The target is bacterial ferredoxin III.

Target sequence: MAYITGLTKDKQVWTPEFVISIDKETCIGCGRCFKACAKGVLSFEEEELHDSTKAYMKVLNQGKCIGCGACGRTCPKGCFSFEAVELP

Starting antibody Fv, with each chain numbered sequentially: VH: QVQLVQSGAEVKKPGSSVKVSCKASGGTISSYFVSWVRQAPGQGLEWMGGILSIYDITNYAQKFQGRVTITADESTSTAYMELSSLRSEDTAVYYCARTATEKDPPWILAVWGQGTMVTVSS VL: QSVLTQPPSVSGAPGQRVTISCTGGNSNGLVGSYIHWYQQLPGAAPKLLIYGKSKRHSGVPDRFSGSQSGTSASLAITGLQADDEADYYCQSLDRGTLDAFFGGGTQLTVL

Backbone model:
Amino acid sequence: MAYITGLTKDKQVWTPEFVISIDKETCIGCGRCFKACAKGVLSFEEEELHDSTKAYMKVLNQGKCIGCGACGRTCPKGCFSFEAVELP
Amino acid sequence: QVQLVQSGAEVKKPGSSVKVSCKASGGTISSYFVSWVRQAPGQGLEWMGGILSIYDITNYAQKFQGRVTITADESTSTAYMELSSLRSEDTAVYYCARTATEKDPPWILAVWGQGTMVTVSS
Amino acid sequence: QSVLTQPPSVSGAPGQRVTISCTGGNSNGLVGSYIHWYQQLPGAAPKLLIYGKSKRHSGVPDRFSGSQSGTSASLAITGLQADDEADYYCQSLDRGTLDAFFGGGTQLTVL
């Protein structure tokens, strides 16, 4: 299988993993990933619960992801799923 | 239930710093988001930032970025807010506030300290 | 820049109904989805009244109610009592910075 790849400055091949999803139940709504993403991939969301509100991050513009991984590295709860993308 | 007890009033000179404490009685600090909110005399409420120290998360309001430092000490169940380079317009009552539960969004401020008056004057 | 606009003051007689409005700025969704309400009695710390669109915090009488449509919210107080004389603040989140922020506050006078 061939994947979307990049090169480091010294020409080593690397395979970016692109954001797929965020585990809403695990997310604490802290927004660190939102501030880390320069590409507008994520959105901040709120929903009503019986006795509270829930804040969480959602993947909005998945196609804008460049696979930098910054959102996953900054997440204190490990909420993110990533995948390498196959070439056609 | 949990009470937030703050340190006493302070009088400061311009250019100095102040550090206000907020101790949880009957509960803990580190697993809850703790915010700091100030209120200048006769003015409204202004959010300054907050901390969720169990995950090493600090958020600062854009207006205070670079002047405010928020920390917590789990062993004493105490949060701290330090404001540097004080000016006369920093004269205000400073409140700490905590969420009701560990899962609540950070801006739902259910439990409040009594407030700490900080006066900045020559 | 997100703004929550409240009237500076409202008044009502004992037993009457008053409402306090809170309107988000026209910033295309930069105000958070839910507007929360706080009461501040003279000389006291603020107290959470309403969170989310209409949920009352524990211990808040049901004569306090909140409603919200889009970025416009209203706090209603029925059976107005002298002890309701206070400042009232709405609060939300700036979706662009994730900073919390308050409206300018409304002084309620009971005549």

All structures and binding effects described here are computed predictions, not experimental measurements.

## Design 1

Problem: What happens with heavy-chain Thr101 to Glu and Pro105 to Val in CDR-H3, plus light-chain Tyr34 to Phe in CDR-L1?

Solution: The design ranks higher, and all three edits carry forward. Light-chain Phe34 loses tyrosine's hydrogen bond to the target's Glu48 backbone but still lies against Glu46, Glu47 and Glu48, adding contact with Thr53 and a backbone hydrogen bond to Glu46. Heavy-chain Val105 keeps contact with target Ala55 but leaves Thr53, while heavy-chain position 101 has no steady contact before or after. No edit can take sole credit.

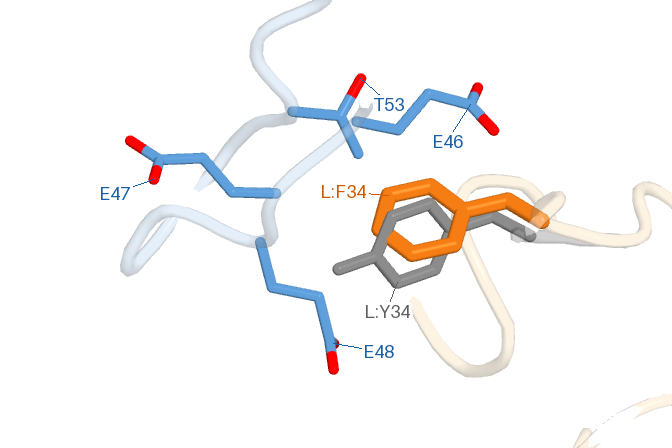
Light-chain Tyr34 to Phe, with the old side chain gray, the new one orange, and target Glu46, Glu47, Glu48 and Thr53 blue. These views use one predicted model apiece and draw its polar contacts as dashes; the text follows the consensus of the predictions, so the two can differ.

## Design 2

Problem: How do heavy-chain Tyr55 to Asp (CDR-H2), heavy-chain Trp107 to Phe (CDR-H3) and light-chain Tyr51 to Lys (framework) fare together?

Solution: They are predicted to weaken binding and are dropped. Heavy-chain Asp55 forms a salt bridge with target Lys77 but gives up the ring's packing against Ile28 and Pro76, possibly a poor trade. Heavy-chain Phe107 still meets target Phe44, and light-chain Lys51 finds no lasting partner.

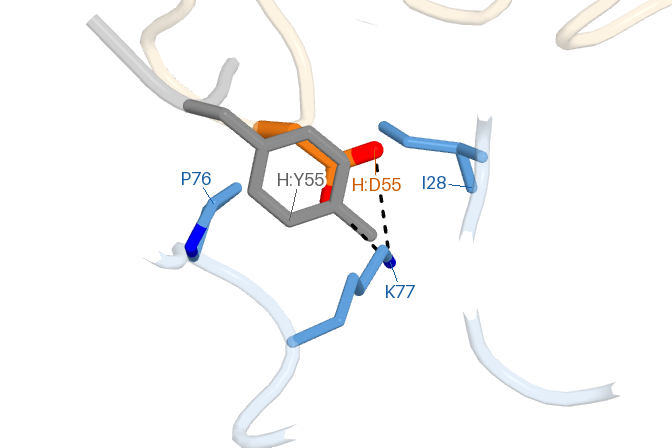
Heavy-chain Tyr55 to Asp beside target Ile28, Pro76 and Lys77.

## Design 3

Problem: What follows from heavy-chain Lys103 to Phe and Ile108 to Thr in CDR-H3, with light-chain Ser33 to Arg in CDR-L1?

Solution: This ranks lower than the best design so far. Light-chain Arg33 gains a salt bridge with target Glu46, but the one between light-chain Lys53 and target Glu48 disappears. The edited heavy-chain positions also lose faint contacts with target Ile28 and Thr53. One new charge pair apparently does not cover the losses.

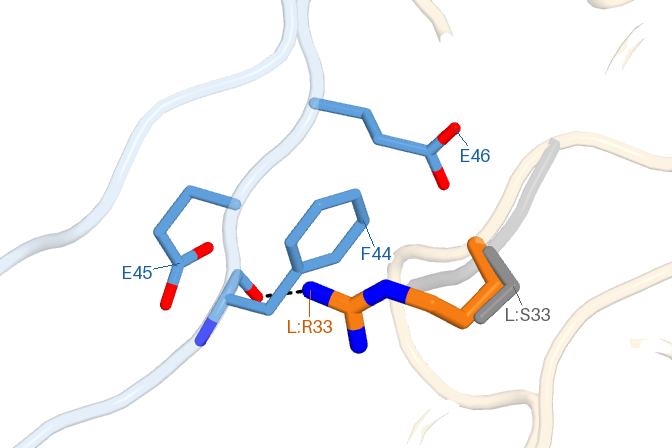
Light-chain Ser33 to Arg with target Phe44, Glu45 and Glu46.

## Design 4

Problem: What does light-chain Phe34 to Val do on its own?

Solution: The modelled interaction gets far weaker, so phenylalanine stays. The antibody can no longer be placed reliably on the target. Valine is probably too short to replace a ring that spans target Glu46 through Glu48 and Thr53.

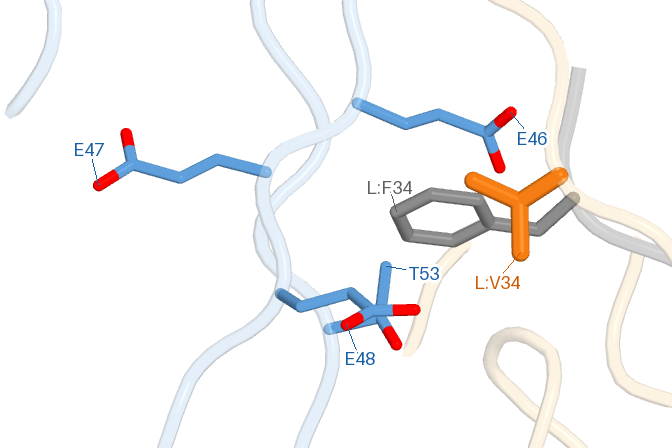
Light-chain Phe34 to Val near target Glu46, Glu47, Glu48 and Thr53.

## Design 5

Problem: Where does a design rank with heavy-chain Tyr55 to Trp and Asp56 to Arg in CDR-H2, plus light-chain Phe34 to Thr?

Solution: It ranks far lower and is discarded. The complex is too uncertain for new contacts to be read. As in design 4, a small branched residue replaces the light-chain ring, which may be explanation enough, although the heavy-chain edits near target Arg32 and Lys77 could contribute.

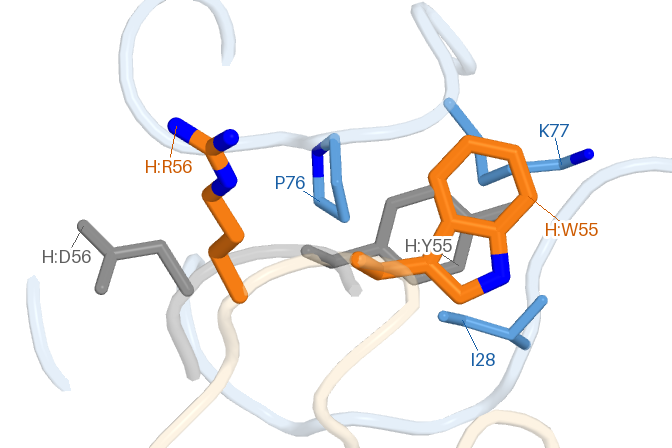
Heavy-chain Tyr55 to Trp and Asp56 to Arg with target Ile28, Pro76 and Lys77.

## Design 6

Problem: What comes of heavy-chain Asp104 to Ser and Trp107 to Arg in CDR-H3, together with light-chain Ser33 to Leu?

Solution: The antibody is predicted to bind more tightly and becomes the best design so far. Where tryptophan rests on target Phe44, heavy-chain Arg107 instead forms a salt bridge with target Glu46, hydrogen bonds to Thr53 and touches Ala55. Light-chain Leu33 covers target Phe44 and Glu46, and heavy-chain Ser104 grazes target Gly29 and Cys30. Added positive charge and nonpolar cover plausibly suit this acidic strand and its aromatic ring, though the contributions cannot be separated.

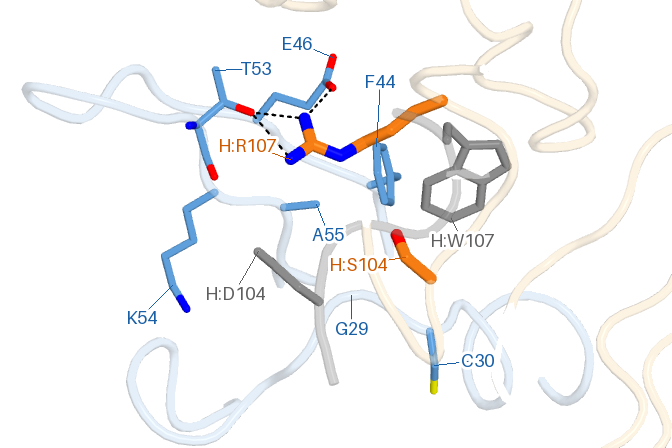
Heavy-chain Trp107 to Arg and Asp104 to Ser among target Gly29, Cys30, Phe44, Glu46, Thr53 and Ala55.

## Design 7

Problem: What is the effect of heavy-chain Val105 to Ser with light-chain Gly32 to Pro (CDR-L1) and Tyr51 to Arg?

Solution: The ranking is about the same, and the edits are not kept. The antibody shifts, and heavy-chain Ser105 trades packing against target Phe44 for hydrogen bonds with Glu46 and Thr53. Light-chain Arg51 bonds to target Ser52 and Thr53, while light-chain Pro32 makes no stable contact. The new hydrogen bonds may only repay the cost of displacing water.

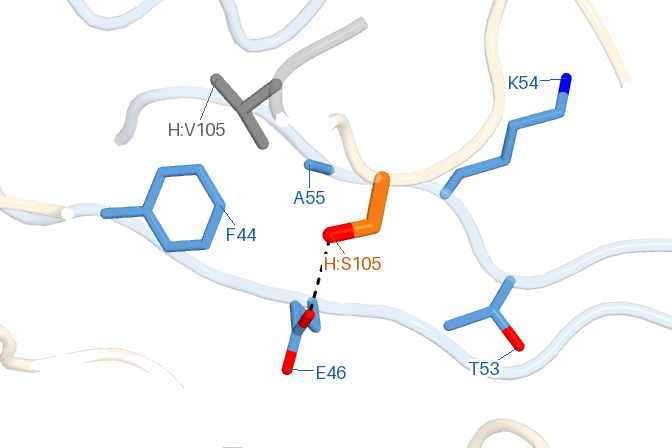
Heavy-chain Val105 to Ser near target Phe44, Glu46 and Thr53, with the old binder laid onto the new pose.

## Design 8

Problem: Does light-chain Gly96 to Ser, in CDR-L3, alter the ranking?

Solution: It hardly moves, and glycine stays. Either residue only brushes Phe34 in the target's helix, so the added hydroxyl seems to have little to engage.

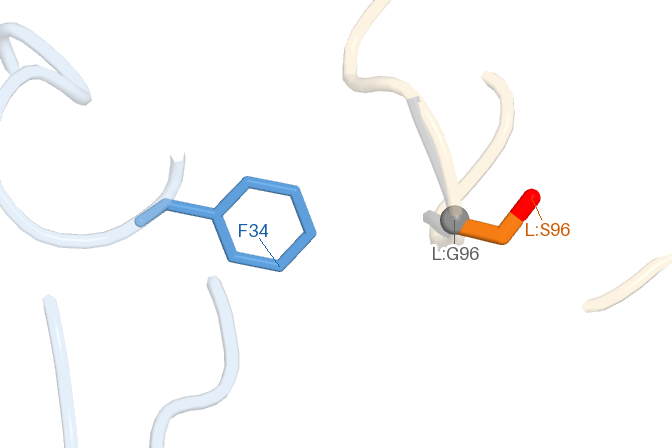
Light-chain Gly96 to Ser beside target Phe34.

## Design 9

Problem: How does light-chain Phe34 to Glu fare?

Solution: This design is predicted to bind more weakly and is set aside. Glutamate keeps the backbone hydrogen bond to target Glu46 and bonds to Thr53, but loses the packing against Glu47 and Glu48. It also brings a negative charge close to target Glu46, so repulsion probably compounds the loss of the ring.

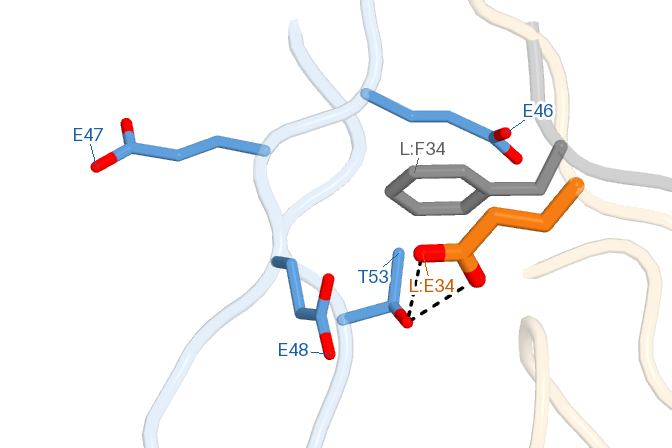
Light-chain Phe34 to Glu with target Glu46, Glu47, Glu48 and Thr53.

## Design 10

Problem: What happens with light-chain Thr97 to Tyr in CDR-L3?

Solution: Predicted binding is essentially unchanged, so threonine remains. A backbone hydrogen bond to target Lys35 gives way to a glancing contact, while heavy-chain Val105 gains a backbone bond with target Ile28. These and other rearrangements may cancel out.

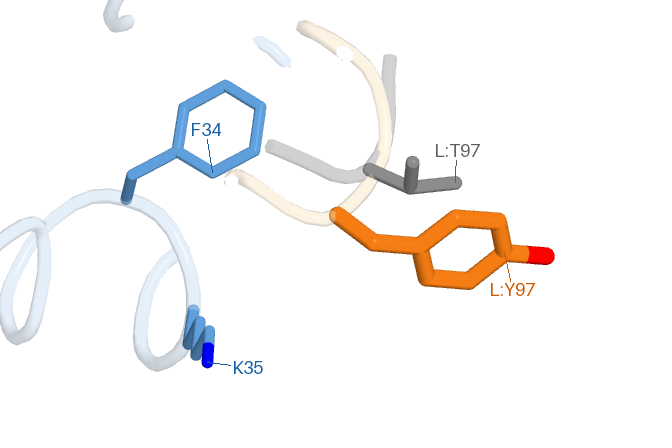
Light-chain Thr97 to Tyr near target Phe34 and Lys35.

## Design 11

Problem: What results from heavy-chain Arg107 to Tyr with light-chain Gly32 to His and Tyr51 to Asn?

Solution: The modelled interaction gets weaker, and the edits are dropped. Heavy-chain Tyr107 holds none of arginine's contacts with target Glu46, Thr53 and Ala55. Light-chain Asn51 adds a hydrogen bond to target Thr53, and light-chain His32 merely skims target Glu46. Losing arginine is the likeliest cause, though it is not tested alone.

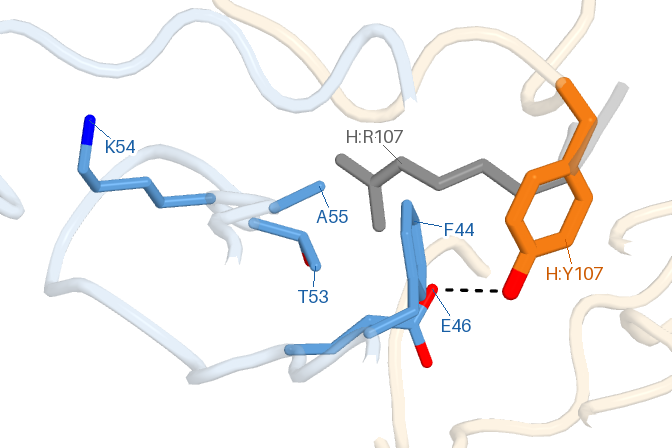
Heavy-chain Arg107 to Tyr with target Phe44, Glu46, Thr53 and Ala55.

## Design 12

Problem: Where do heavy-chain Tyr55 to Phe and Asn59 to His (CDR-H2), plus light-chain Ser54 to Thr (CDR-L2), leave the design?

Solution: It ranks about level with the best design so far and is not adopted. Heavy-chain Phe55 reproduces tyrosine's packing against target Cys30, Arg32 and Pro76, suggesting that the hydroxyl is dispensable here. The other two positions remain at the fringe, near target Lys35 and Glu48.

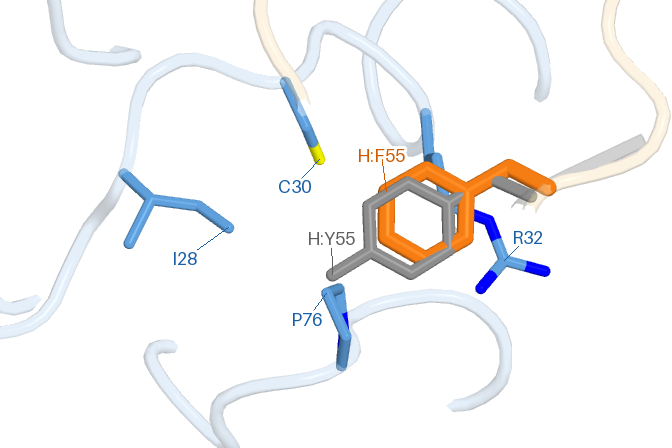
Heavy-chain Tyr55 to Phe among target Ile28, Cys30, Arg32 and Pro76.

## Design 13

Problem: What does heavy-chain Ile57 to Ala do in CDR-H2?

Solution: The modelled interaction stays about as strong, and isoleucine is retained. Alanine no longer reaches target Arg32, and heavy-chain Tyr55 loses contact with target Cys30. These contacts appear to contribute little in this arrangement.

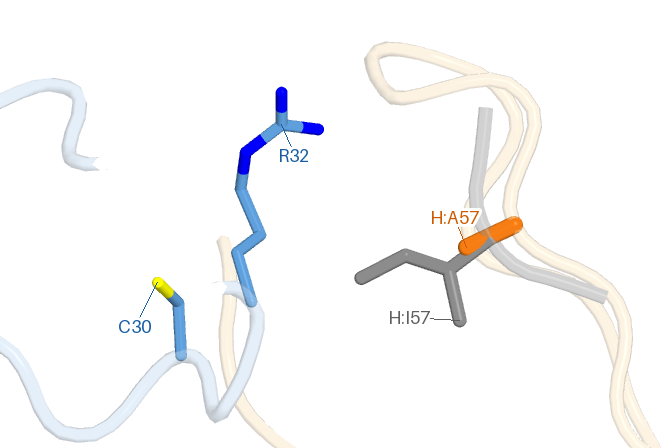
Heavy-chain Ile57 to Ala beside target Cys30 and Arg32.

## Design 14

Problem: How does light-chain Leu93 to Ile, in CDR-L3, affect the design?

Solution: It is predicted to strengthen binding and carries forward. Both isomers lie against target Phe44. Elsewhere, heavy-chain Tyr55 moves from target Cys30, Arg32 and Pro76 to Lys77, while heavy-chain Ile57 takes over target Cys30 and Pro76. The different branching may seat the antibody better, but the contacts do not clearly explain the gain.

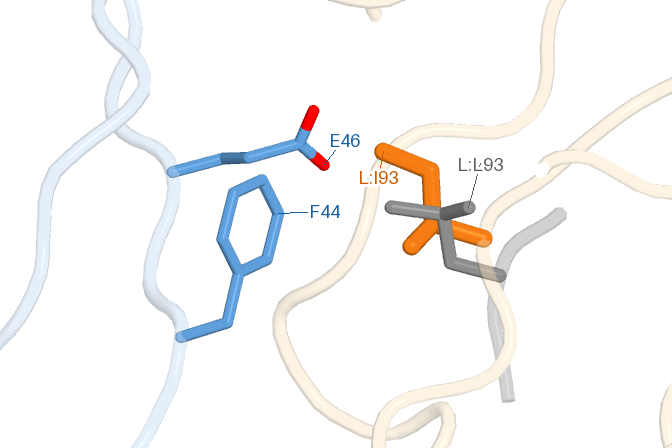
Light-chain Leu93 to Ile with target Phe44 and Glu46.

## Design 15

Problem: What follows from heavy-chain Leu52 to Ile in CDR-H2, with light-chain Gly96 to Ala and Leu98 to Trp in CDR-L3?

Solution: The design ranks far lower and is discarded. Light-chain Trp98 keeps leucine's contacts with target Gly31 and Phe44, loses target Phe34, and spreads onto Gly29, Cys30 and Met57. Meanwhile, heavy-chain Asn59 and Arg107 lose their hydrogen bonds to the target's Gly29–Cys30 backbone. The bulky ring may crowd them out, although the other two edits, which make little or no contact, cannot be excluded.

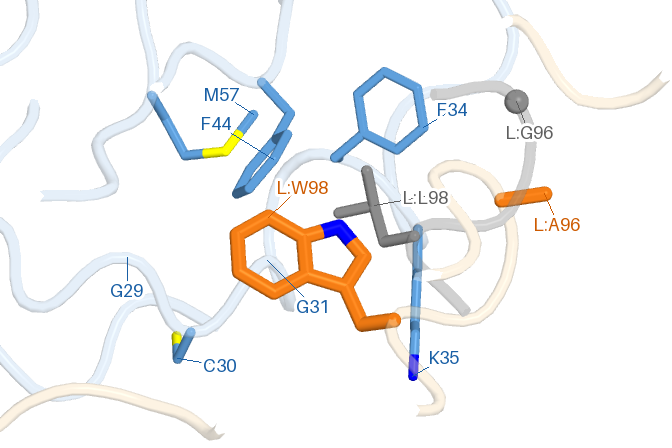
Light-chain Leu98 to Trp and Gly96 to Ala among target Gly29, Cys30, Gly31, Phe34, Lys35, Phe44 and Met57.

## Design 16

Problem: What happens when heavy-chain Val105 to Pro restores the starting residue?

Solution: The antibody is predicted to bind more weakly, so valine stays. Valine touches target Cys30 and shares a backbone hydrogen bond with Ile28, whereas proline lies against target Thr53, Lys54 and Ala55. Proline is rigid and lacks a backbone NH, which may prevent that pairing with the target loop.

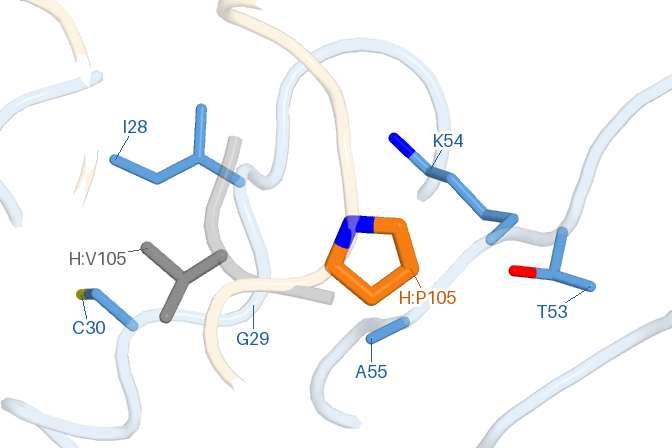
Heavy-chain Val105 to Pro with target Ile28, Cys30, Thr53, Lys54 and Ala55.

## Design 17

Problem: How do heavy-chain Tyr55 to Asn (CDR-H2), Ser104 to Ile and Pro106 to Lys (both CDR-H3) fare together?

Solution: The design ranks about the same, and the edits are not kept. Heavy-chain Asn55 loses target Lys77 but still meets Ile28, now joined by heavy-chain Ile104. Heavy-chain Lys106 gains hydrogen bonds to target Thr53, while heavy-chain Arg107 loses those to target Gly29 and Cys30. Gains and losses seem to balance.

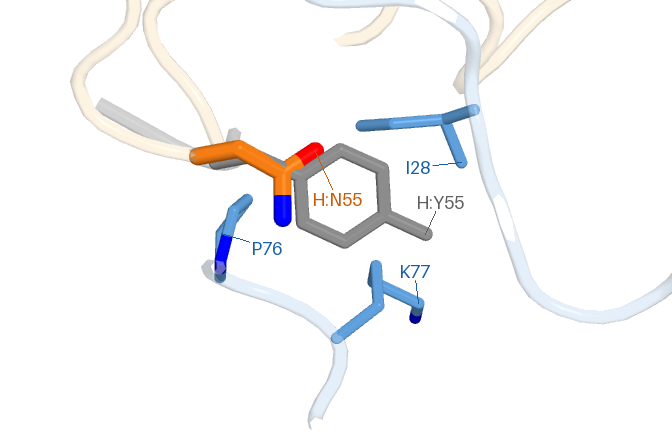
Heavy-chain Tyr55 to Asn near target Ile28, Pro76 and Lys77.

## What the predictions favor

Design 14 is the best overall and ranks far higher than the start. It carries heavy-chain Thr101 to Glu, Asp104 to Ser, Pro105 to Val and Trp107 to Arg, with light-chain Ser33 to Leu, Tyr34 to Phe and Leu93 to Ile.

Final sequence: VH: QVQLVQSGAEVKKPGSSVKVSCKASGGTISSYFVSWVRQAPGQGLEWMGGILSIYDITNYAQKFQGRVTITADESTSTAYMELSSLRSEDTAVYYCARTAEEKSVPRILAVWGQGTMVTVSS VL: QSVLTQPPSVSGAPGQRVTISCTGGNSNGLVGLFIHWYQQLPGAAPKLLIYGKSKRHSGVPDRFSGSQSGTSASLAITGLQADDEADYYCQSIDRGTLDAFFGGGTQLTVL

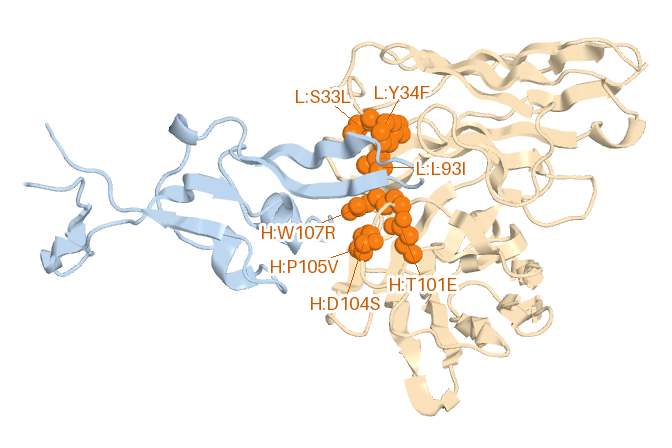
The whole final complex, with the target pale blue, the binder pale orange and side chains that differ from the start as orange spheres.

Most clearly, the predictions favor an aromatic ring at light-chain position 34, lying along target Glu46 through Glu48. Around target Phe44, they favor medium-sized nonpolar side chains: light-chain Leu33, Ile93 and Leu98, of which only Ile93 is tested alone. Light-chain Lys55 and Arg95, never edited, supply salt bridges to target Glu48 and Glu45.

On the heavy chain, the predictions favor valine over proline at 105 and, judging from combined edits, arginine over an aromatic residue at 107. In the final complex, both hydrogen bond to the backbone of the target's Ile28–Cys30 loop. Heavy-chain positions 55 and 57 appear more tolerant.

The models disfavor small branched or acidic residues at light-chain 34, proline at heavy-chain 105 and probably extra bulk at light-chain 98. They also give little reason to add a salt bridge or hydrogen bond at the expense of packing that nothing else replaces.